A nanobody against a bacterial cupin domain protein

The target is a bacterial cupin type-2 domain-containing protein, and the sequence used here may be a single domain of it.

Target sequence: MTDTIDYAAIADAARDGYMNRVIATVNDHDVHISVMDAPYRWHFHPNSDETFVAVEGTLVIEFEEGAVELRAGQLLTVPAGKPHATRPGGARSVNLTFEKKDAETVFCDAPS

Starting binder, a nanobody of 122 residues: QVQLQESGGGLVQAGGSLRLSCTTSGFTSSIKVMSWFRQAPGEEREFVGAIILADGTIYYADSVKGRFTISRDNAKNTFYLQMNSLKTEDTAVYYCAALVRDLSTNRVKTYWGQGTQVTVSS

Here is the predicted structure of the unmutated complex.
Amino acid sequence: MTDTIDYAAIADAARDGYMNRVIATVNDHDVHISVMDAPYRWHFHPNSDETFVAVEGTLVIEFEEGAVELRAGQLLTVPAGKPHATRPGGARSVNLTFEKKDAETVFCDAPS
Amino acid sequence: QVQLQESGGGLVQAGGSLRLSCTTSGFTSSIKVMSWFRQAPGEEREFVGAIILADGTIYYADSVKGRFTISRDNAKNTFYLQMNSLKTEDTAVYYCAALVRDLSTNRVKTYWGQGTQVTVSS
Repeated sequence: MTDTIDYAAIADAARDGYMNRVIATVNDHDVHISVMDAPYRWHFHPNSDETFVAVEGTLVIEFEEGAVELRAGQLLTVPAGKPHATRPGGARSVNLTFEKKDAETVFCDAPS
Repeated sequence: QVQLQESGGGLVQAGGSLRLSCTTSGFTSSIKVMSWFRQAPGEEREFVGAIILADGTIYYADSVKGRFTISRDNAKNTFYLQMNSLKTEDTAVYYCAALVRDLSTNRVKTYWGQGTQVTVSS
């Protein structure tokens, strides 16, 4: 028997602002839920595309060529190797992401 | 500014090999990642592989793993893509790319070469 996942309830439980969690698996891919209250670092995934599905608020996805505002009801796939950063469009955003279970993350900002 | 120049493209039969070169100049010490991308007619640009200059870690797209090898020669400021066991679907313009951090905006910036054509015939 398979059970439903109430990702809205999971997102509502995120008291500390940021959360990123695997909530489901499809073959060799994971479904993550992400709750954001601050910007995330510039990065790319060399071995996986990453699809973002906005479910609450606005997710801003920043690319070298400009930003995209992703609203509930919209999705966008960032192809492997493409640098991007994410942030909420307001105080908070919730999105799902789909990517390979073994997706690697390469950070490309200069921390120090 | 970083300038990139690719070379080594051409026509090759399926199963053959070809080595691409990318020579870098300008502010090369600011480069964080060197990458290869490719673009077939009517398609979007596709990631092929990258080397992280800080630690030498190399990544490949799944479609080329085991067939393509990235290497570098720091003395010559040259970055290589060795392509073996070539298939007709590898036909594309291959681009070298250098990713730097833009300190003025705290964003990344990618500098691109002009591209070199690789054609794999059956």

The site combines target strands and loops. It offers aromatic and nonpolar side chains, including W42, F44, P46, P83, V106 and C108, alongside charged ones such as E62, E64 and K100. The starting binder meets it with all three CDR loops and part of its framework. Residues are numbered sequentially along each chain, not by an antibody scheme.

All structures and binding changes described here are computational predictions, not experimental observations. Each variant carries one edit to the binder and is compared with the reference, the best design up to that point.

1. The binder carrying K109->F is predicted to bind far less well than the reference, which is the starting design. In CDR3, binder K109 only grazes target E64, and the variant yields no reliable model of the complex. Lysine's positive charge may suit this acidic neighborhood, although so faint a contact hardly explains so large a loss.

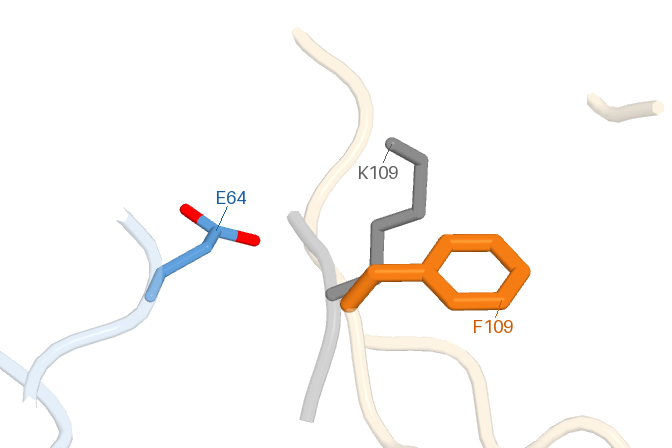
The K109->F edit overlaid on the reference pose, with the old side chain gray, the new one orange and target E64 blue. Only one of the repeated predictions is pictured each time, with dashes for its possible hydrogen bonds; the text follows the consensus of the predictions, so the two can differ.

2. Judged against the reference, L99->Y greatly diminishes predicted binding. Binder L99, in CDR3, rests against target P83 and C108, whereas the tyrosine variant cannot be placed with confidence. This nonpolar patch plausibly fits leucine better than a longer, rigid ring with a polar tip.

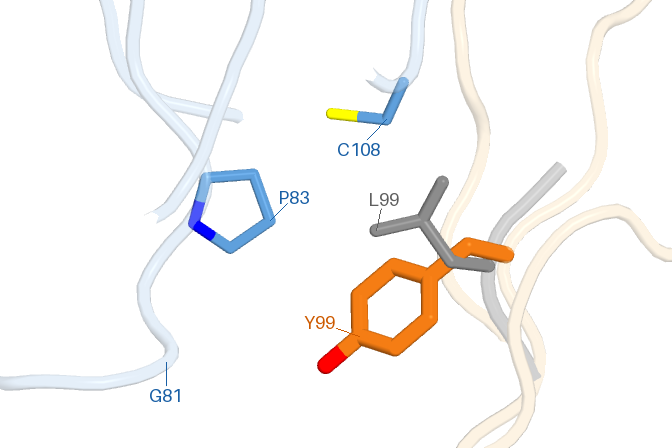
The L99->Y edit on the reference pose, with target G81, P83 and C108.

3. The V108->Y variant is computed to bind far worse than the reference. Binder V108, also in CDR3, makes nonpolar contact with target W42 and C108. No dependable pose emerges with tyrosine, which may be too bulky for the space beside the tryptophan.

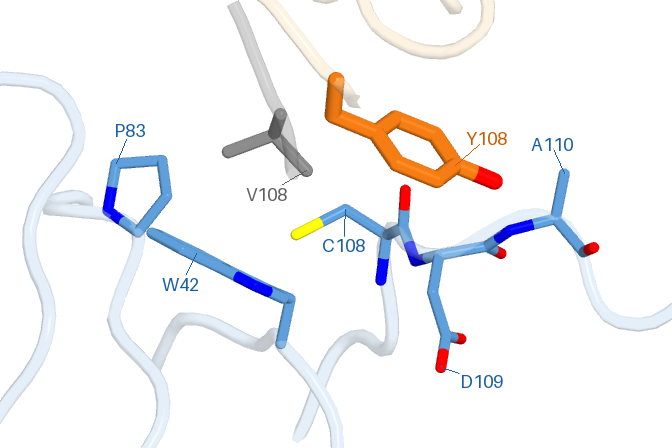
The V108->Y edit on the reference pose, with target W42, P83 and C108.

4. With Y59->L, the binder falls far short of the reference in modelled binding. Binder Y59, in CDR2, lies against target P46, E104 and V106. Leucine removes the ring and its hydroxyl, but the variant's placement is too uncertain to show what causes the loss.

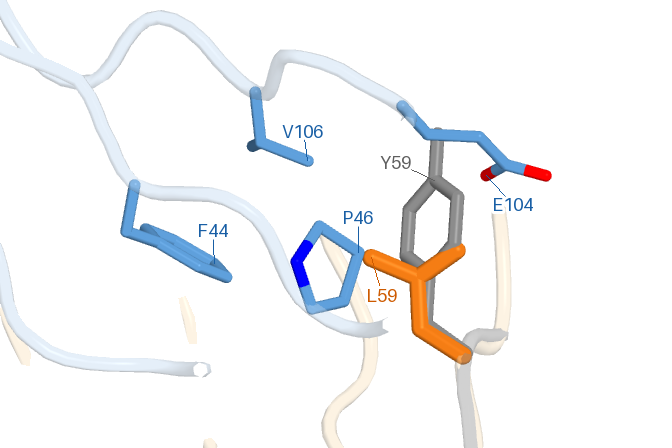
The Y59->L edit on the reference pose, with target F44, P46, E104 and V106.

5. Relative to the reference, R107->L sharply lowers predicted binding. Binder R107, in CDR3, leans on target W42 and forms a salt bridge with target E62. Leucine is branched and uncharged, and without a trustworthy pose its shape cannot be separated from the missing charge as a cause.

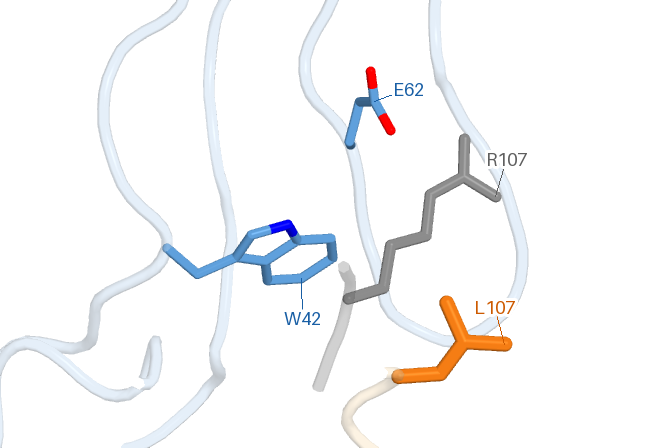
The R107->L edit on the reference pose, with target W42 and E62.

6. The K109->L variant is predicted to bind far worse than the reference. The light contact of binder K109 with target E64 gives way to an unresolved binding mode. Since aromatic and aliphatic replacements fare alike, the lysine's charge or polarity may be what matters.

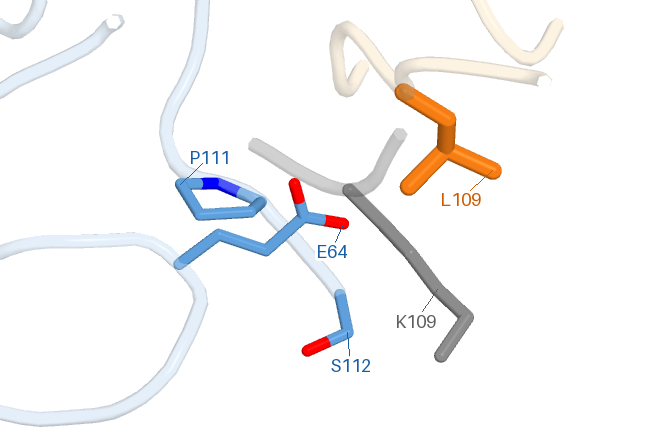
The K109->L edit with target E64, P111 and S112.

7. The binder carrying Y59->F greatly underperforms the reference in computed binding. Phenylalanine keeps the ring of the residue that meets target P46, E104 and V106, yet the complex is no longer modelled reliably. No hydrogen bond from the deleted hydroxyl to the target is seen, so the contacts leave this result unexplained.

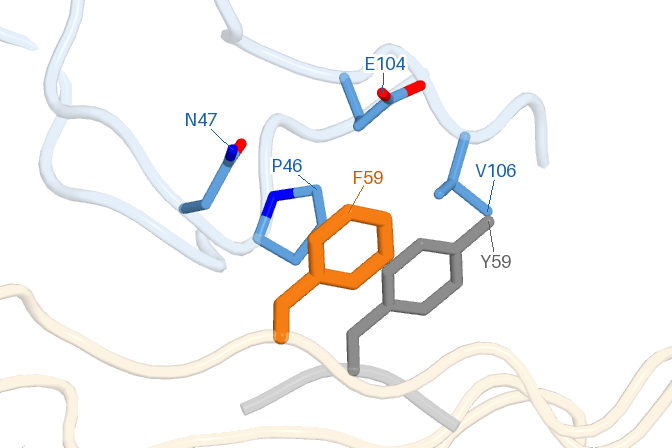
The Y59->F edit with target P46, N47, E104 and V106.

8. Judged against the reference, A54->D improves predicted binding. Neither alanine nor aspartate at this CDR2 position makes lasting contact with the target, so any benefit is presumably indirect, perhaps through loop conformation or surface charge. The edit is carried forward, and this variant becomes the reference.

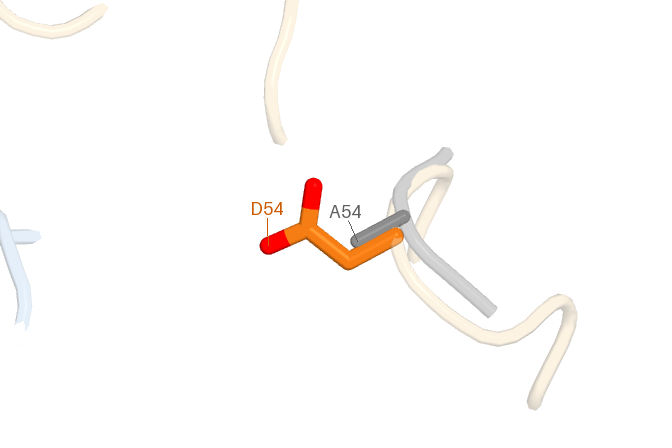
The A54->D edit, with no target residue near enough to be drawn.

9. The R101->I variant is computed to bind better than the reference. In CDR3, binder R101 touches target A110, whereas isoleucine settles against target D109; binder R107 also loses its contact with target W42. A compact nonpolar side chain may fit this stretch better than a long, flexible one, despite the nearby acid. The edit joins A54->D in the reference.

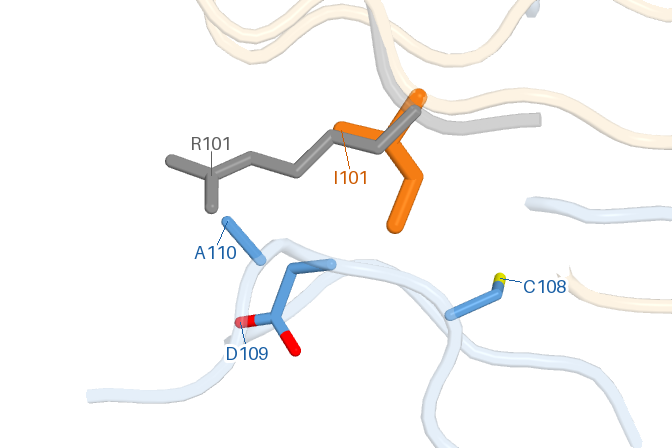
The R101->I edit with target C108, D109 and A110.

10. With L99->V, the binder is expected to bind far more weakly than the reference. Binder L99 still meets target P83 and C108, while the valine variant has no well-defined pose. Valine is also nonpolar, but may be too short to span the patch.

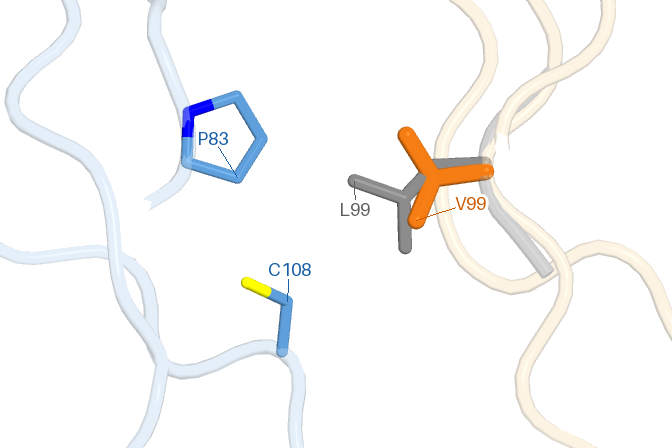
The L99->V edit on the reference pose, with target P83 and C108.

11. Against the reference, V108->W causes a large drop in modelled binding. Binder V108 now sits against target W42 and P83, and tryptophan leaves the complex uncertain. As with tyrosine, excess bulk is a likely reason.

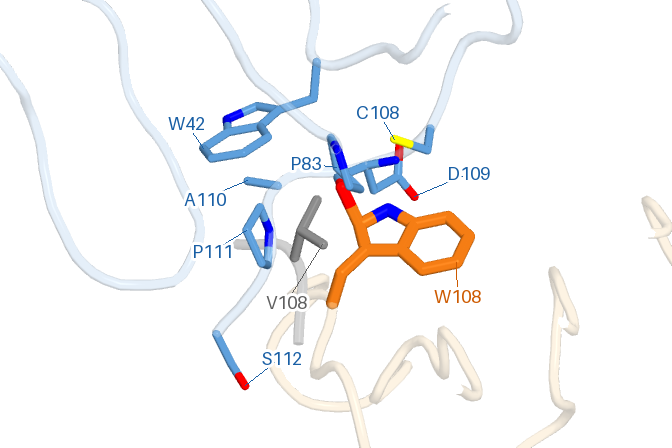
The V108->W edit with target W42, P83 and C108 through S112.

12. The V108->A variant is predicted to bind far worse than the reference. Alanine keeps the contact with target W42 but loses target P83, and the binder shifts on the target. The position apparently needs enough volume to hold CDR3 in place.

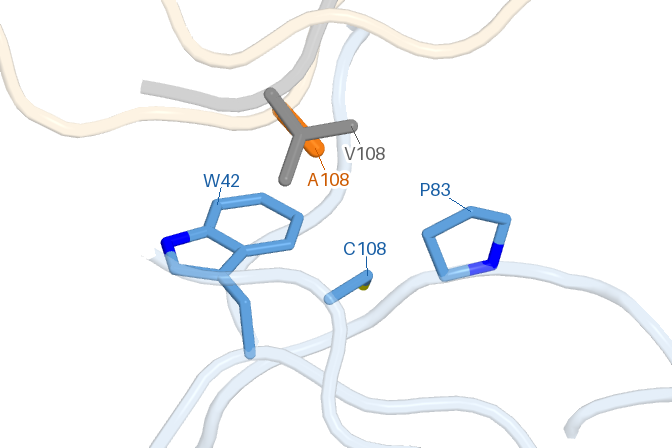
The V108->A edit with target W42, P83 and C108.

13. The binder carrying L99->Y, now alongside A54->D and R101->I, falls far below the reference in predicted binding. Leucine's contacts with target P83 and C108 again give way to an unreliable pose, suggesting that the retained edits do nothing to accommodate the ring.

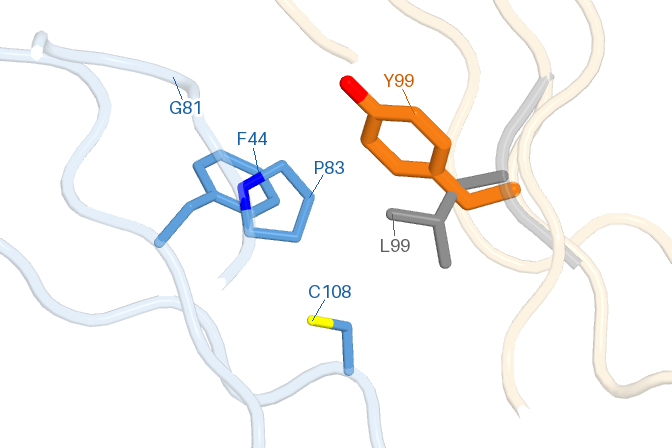
The L99->Y edit on the reference pose, with target F44, G81, P83 and C108.

14. Judged against the reference, V108->P improves computed binding. Proline keeps target W42 and exchanges target P83 for C108. Binder N106 gains a hydrogen bond to the backbone of target A110, binder R107 regains target W42, and binder L99 parts from target P83. Proline is close to valine in size but restricts the backbone, which may set CDR3 in a favorable shape. This variant becomes the reference.

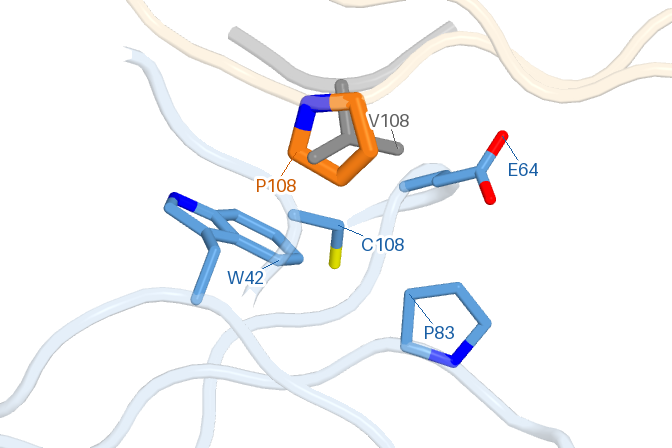
The V108->P edit with target W42, E64, P83 and C108.

15. The R107->S variant is predicted to bind about as well as the reference. Serine still touches target W42, but gives up arginine's salt bridge to target E62 and hydrogen bond to the backbone of target F63. These polar contacts seem dispensable here, so the earlier loss with leucine may reflect its shape or the different reference. The edit is not retained.

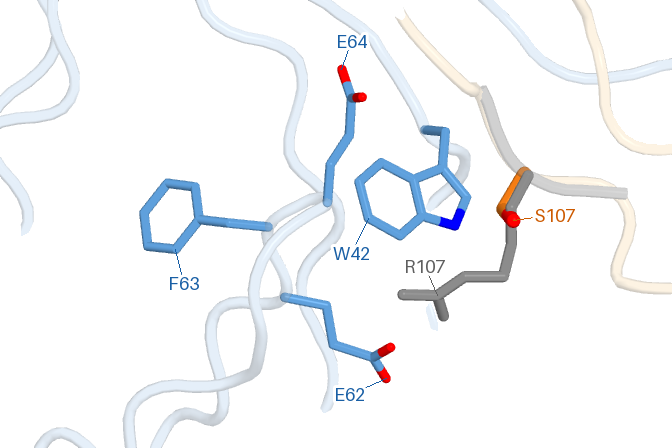
The R107->S edit with target W42, E62, F63 and E64.

16. With Y59->V, the binder roughly matches the reference in modelled binding. Valine keeps target P46 and V106 but loses target E104. Binder F47 gains target F44, binder P108 loses target C108, and binder D62 comes near the like charge of target D102. These changes may cancel, though they do not explain why leucine and phenylalanine fare so much worse in the starting design. Tyrosine stays.

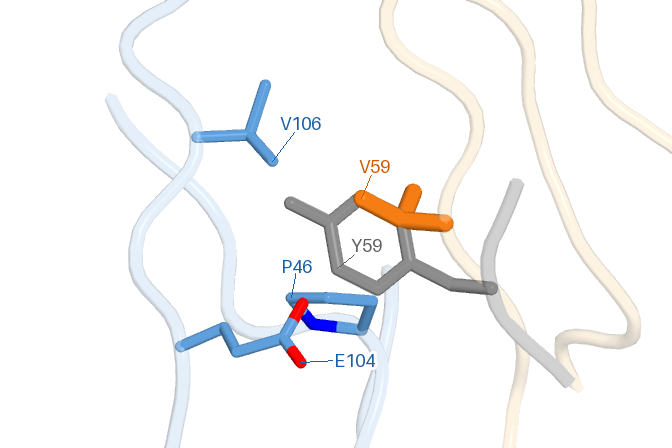
The Y59->V edit with target P46, E104 and V106.

17. Relative to the reference, I52->L leaves predicted binding about the same. Both isomers contact target V106 from CDR2, suggesting that this nonpolar contact tolerates a change in branching. The reference is unchanged.

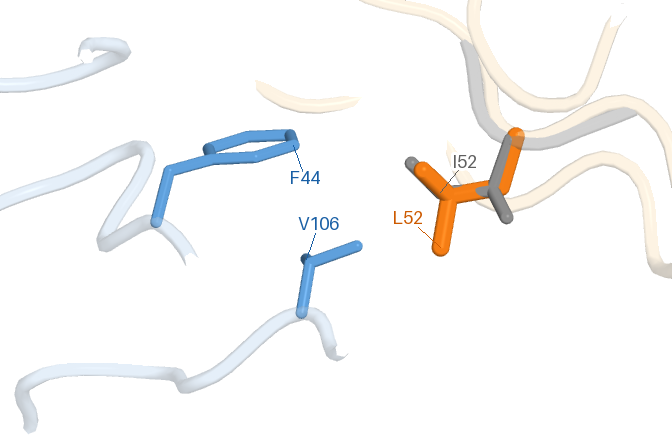
The I52->L edit with target F44 and V106.

The best design overall is variant 14, which combines A54->D, R101->I and V108->P. It is predicted to bind far better than the starting design, and its interface is modelled with confidence.

Final sequence: QVQLQESGGGLVQAGGSLRLSCTTSGFTSSIKVMSWFRQAPGEEREFVGAIILDDGTIYYADSVKGRFTISRDNAKNTFYLQMNSLKTEDTAVYYCAALVIDLSTNRPKTYWGQGTQVTVSS

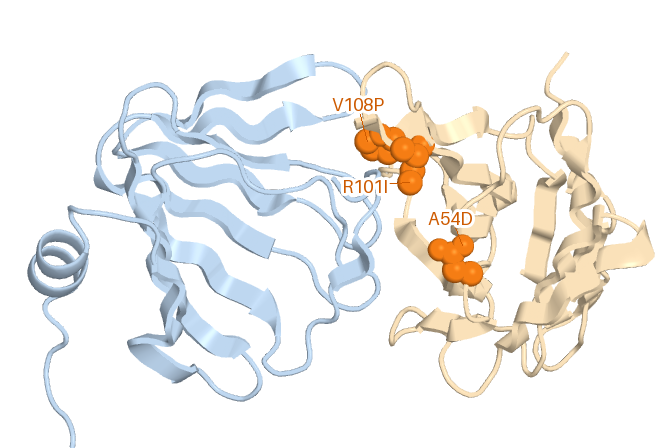
The final complex, with the target pale blue, the binder pale orange and the side chains that differ from the start as orange spheres.

The predictions favor a binder whose CDR3 brings closely sized nonpolar side chains to the target: leucine at 99 against target C108, isoleucine at 101 along target C108 to A110, and proline at 108 against target W42 and C108. They also favor aspartate at binder position 54 and lysine at 109, for reasons the contacts do not settle.

Binder Y59 covers target P46, E104 and V106, binder I52 meets target V106, and binder R107 engages target W42, E62 and F63. In the final design these positions accept valine, leucine and serine respectively, each tried alone and without predicted gain. The remaining contacts are untested by edits: binder K32 with target C108, binder V33 with target F44, binder F47 with target P46, A80 and G81, a salt bridge from binder D62 to target K100, and hydrogen bonds from binder N106 and T110 to target A110 and E64 respectively.

On the binder, the predictions argue against tyrosine or valine at 99 and against large aromatics or alanine at 108. At least in the starting design, they also disfavor leucine at 107 and leucine or phenylalanine at 59 or 109. Side-chain fit and loop shape appear to count for more on this target than added hydrophobic bulk.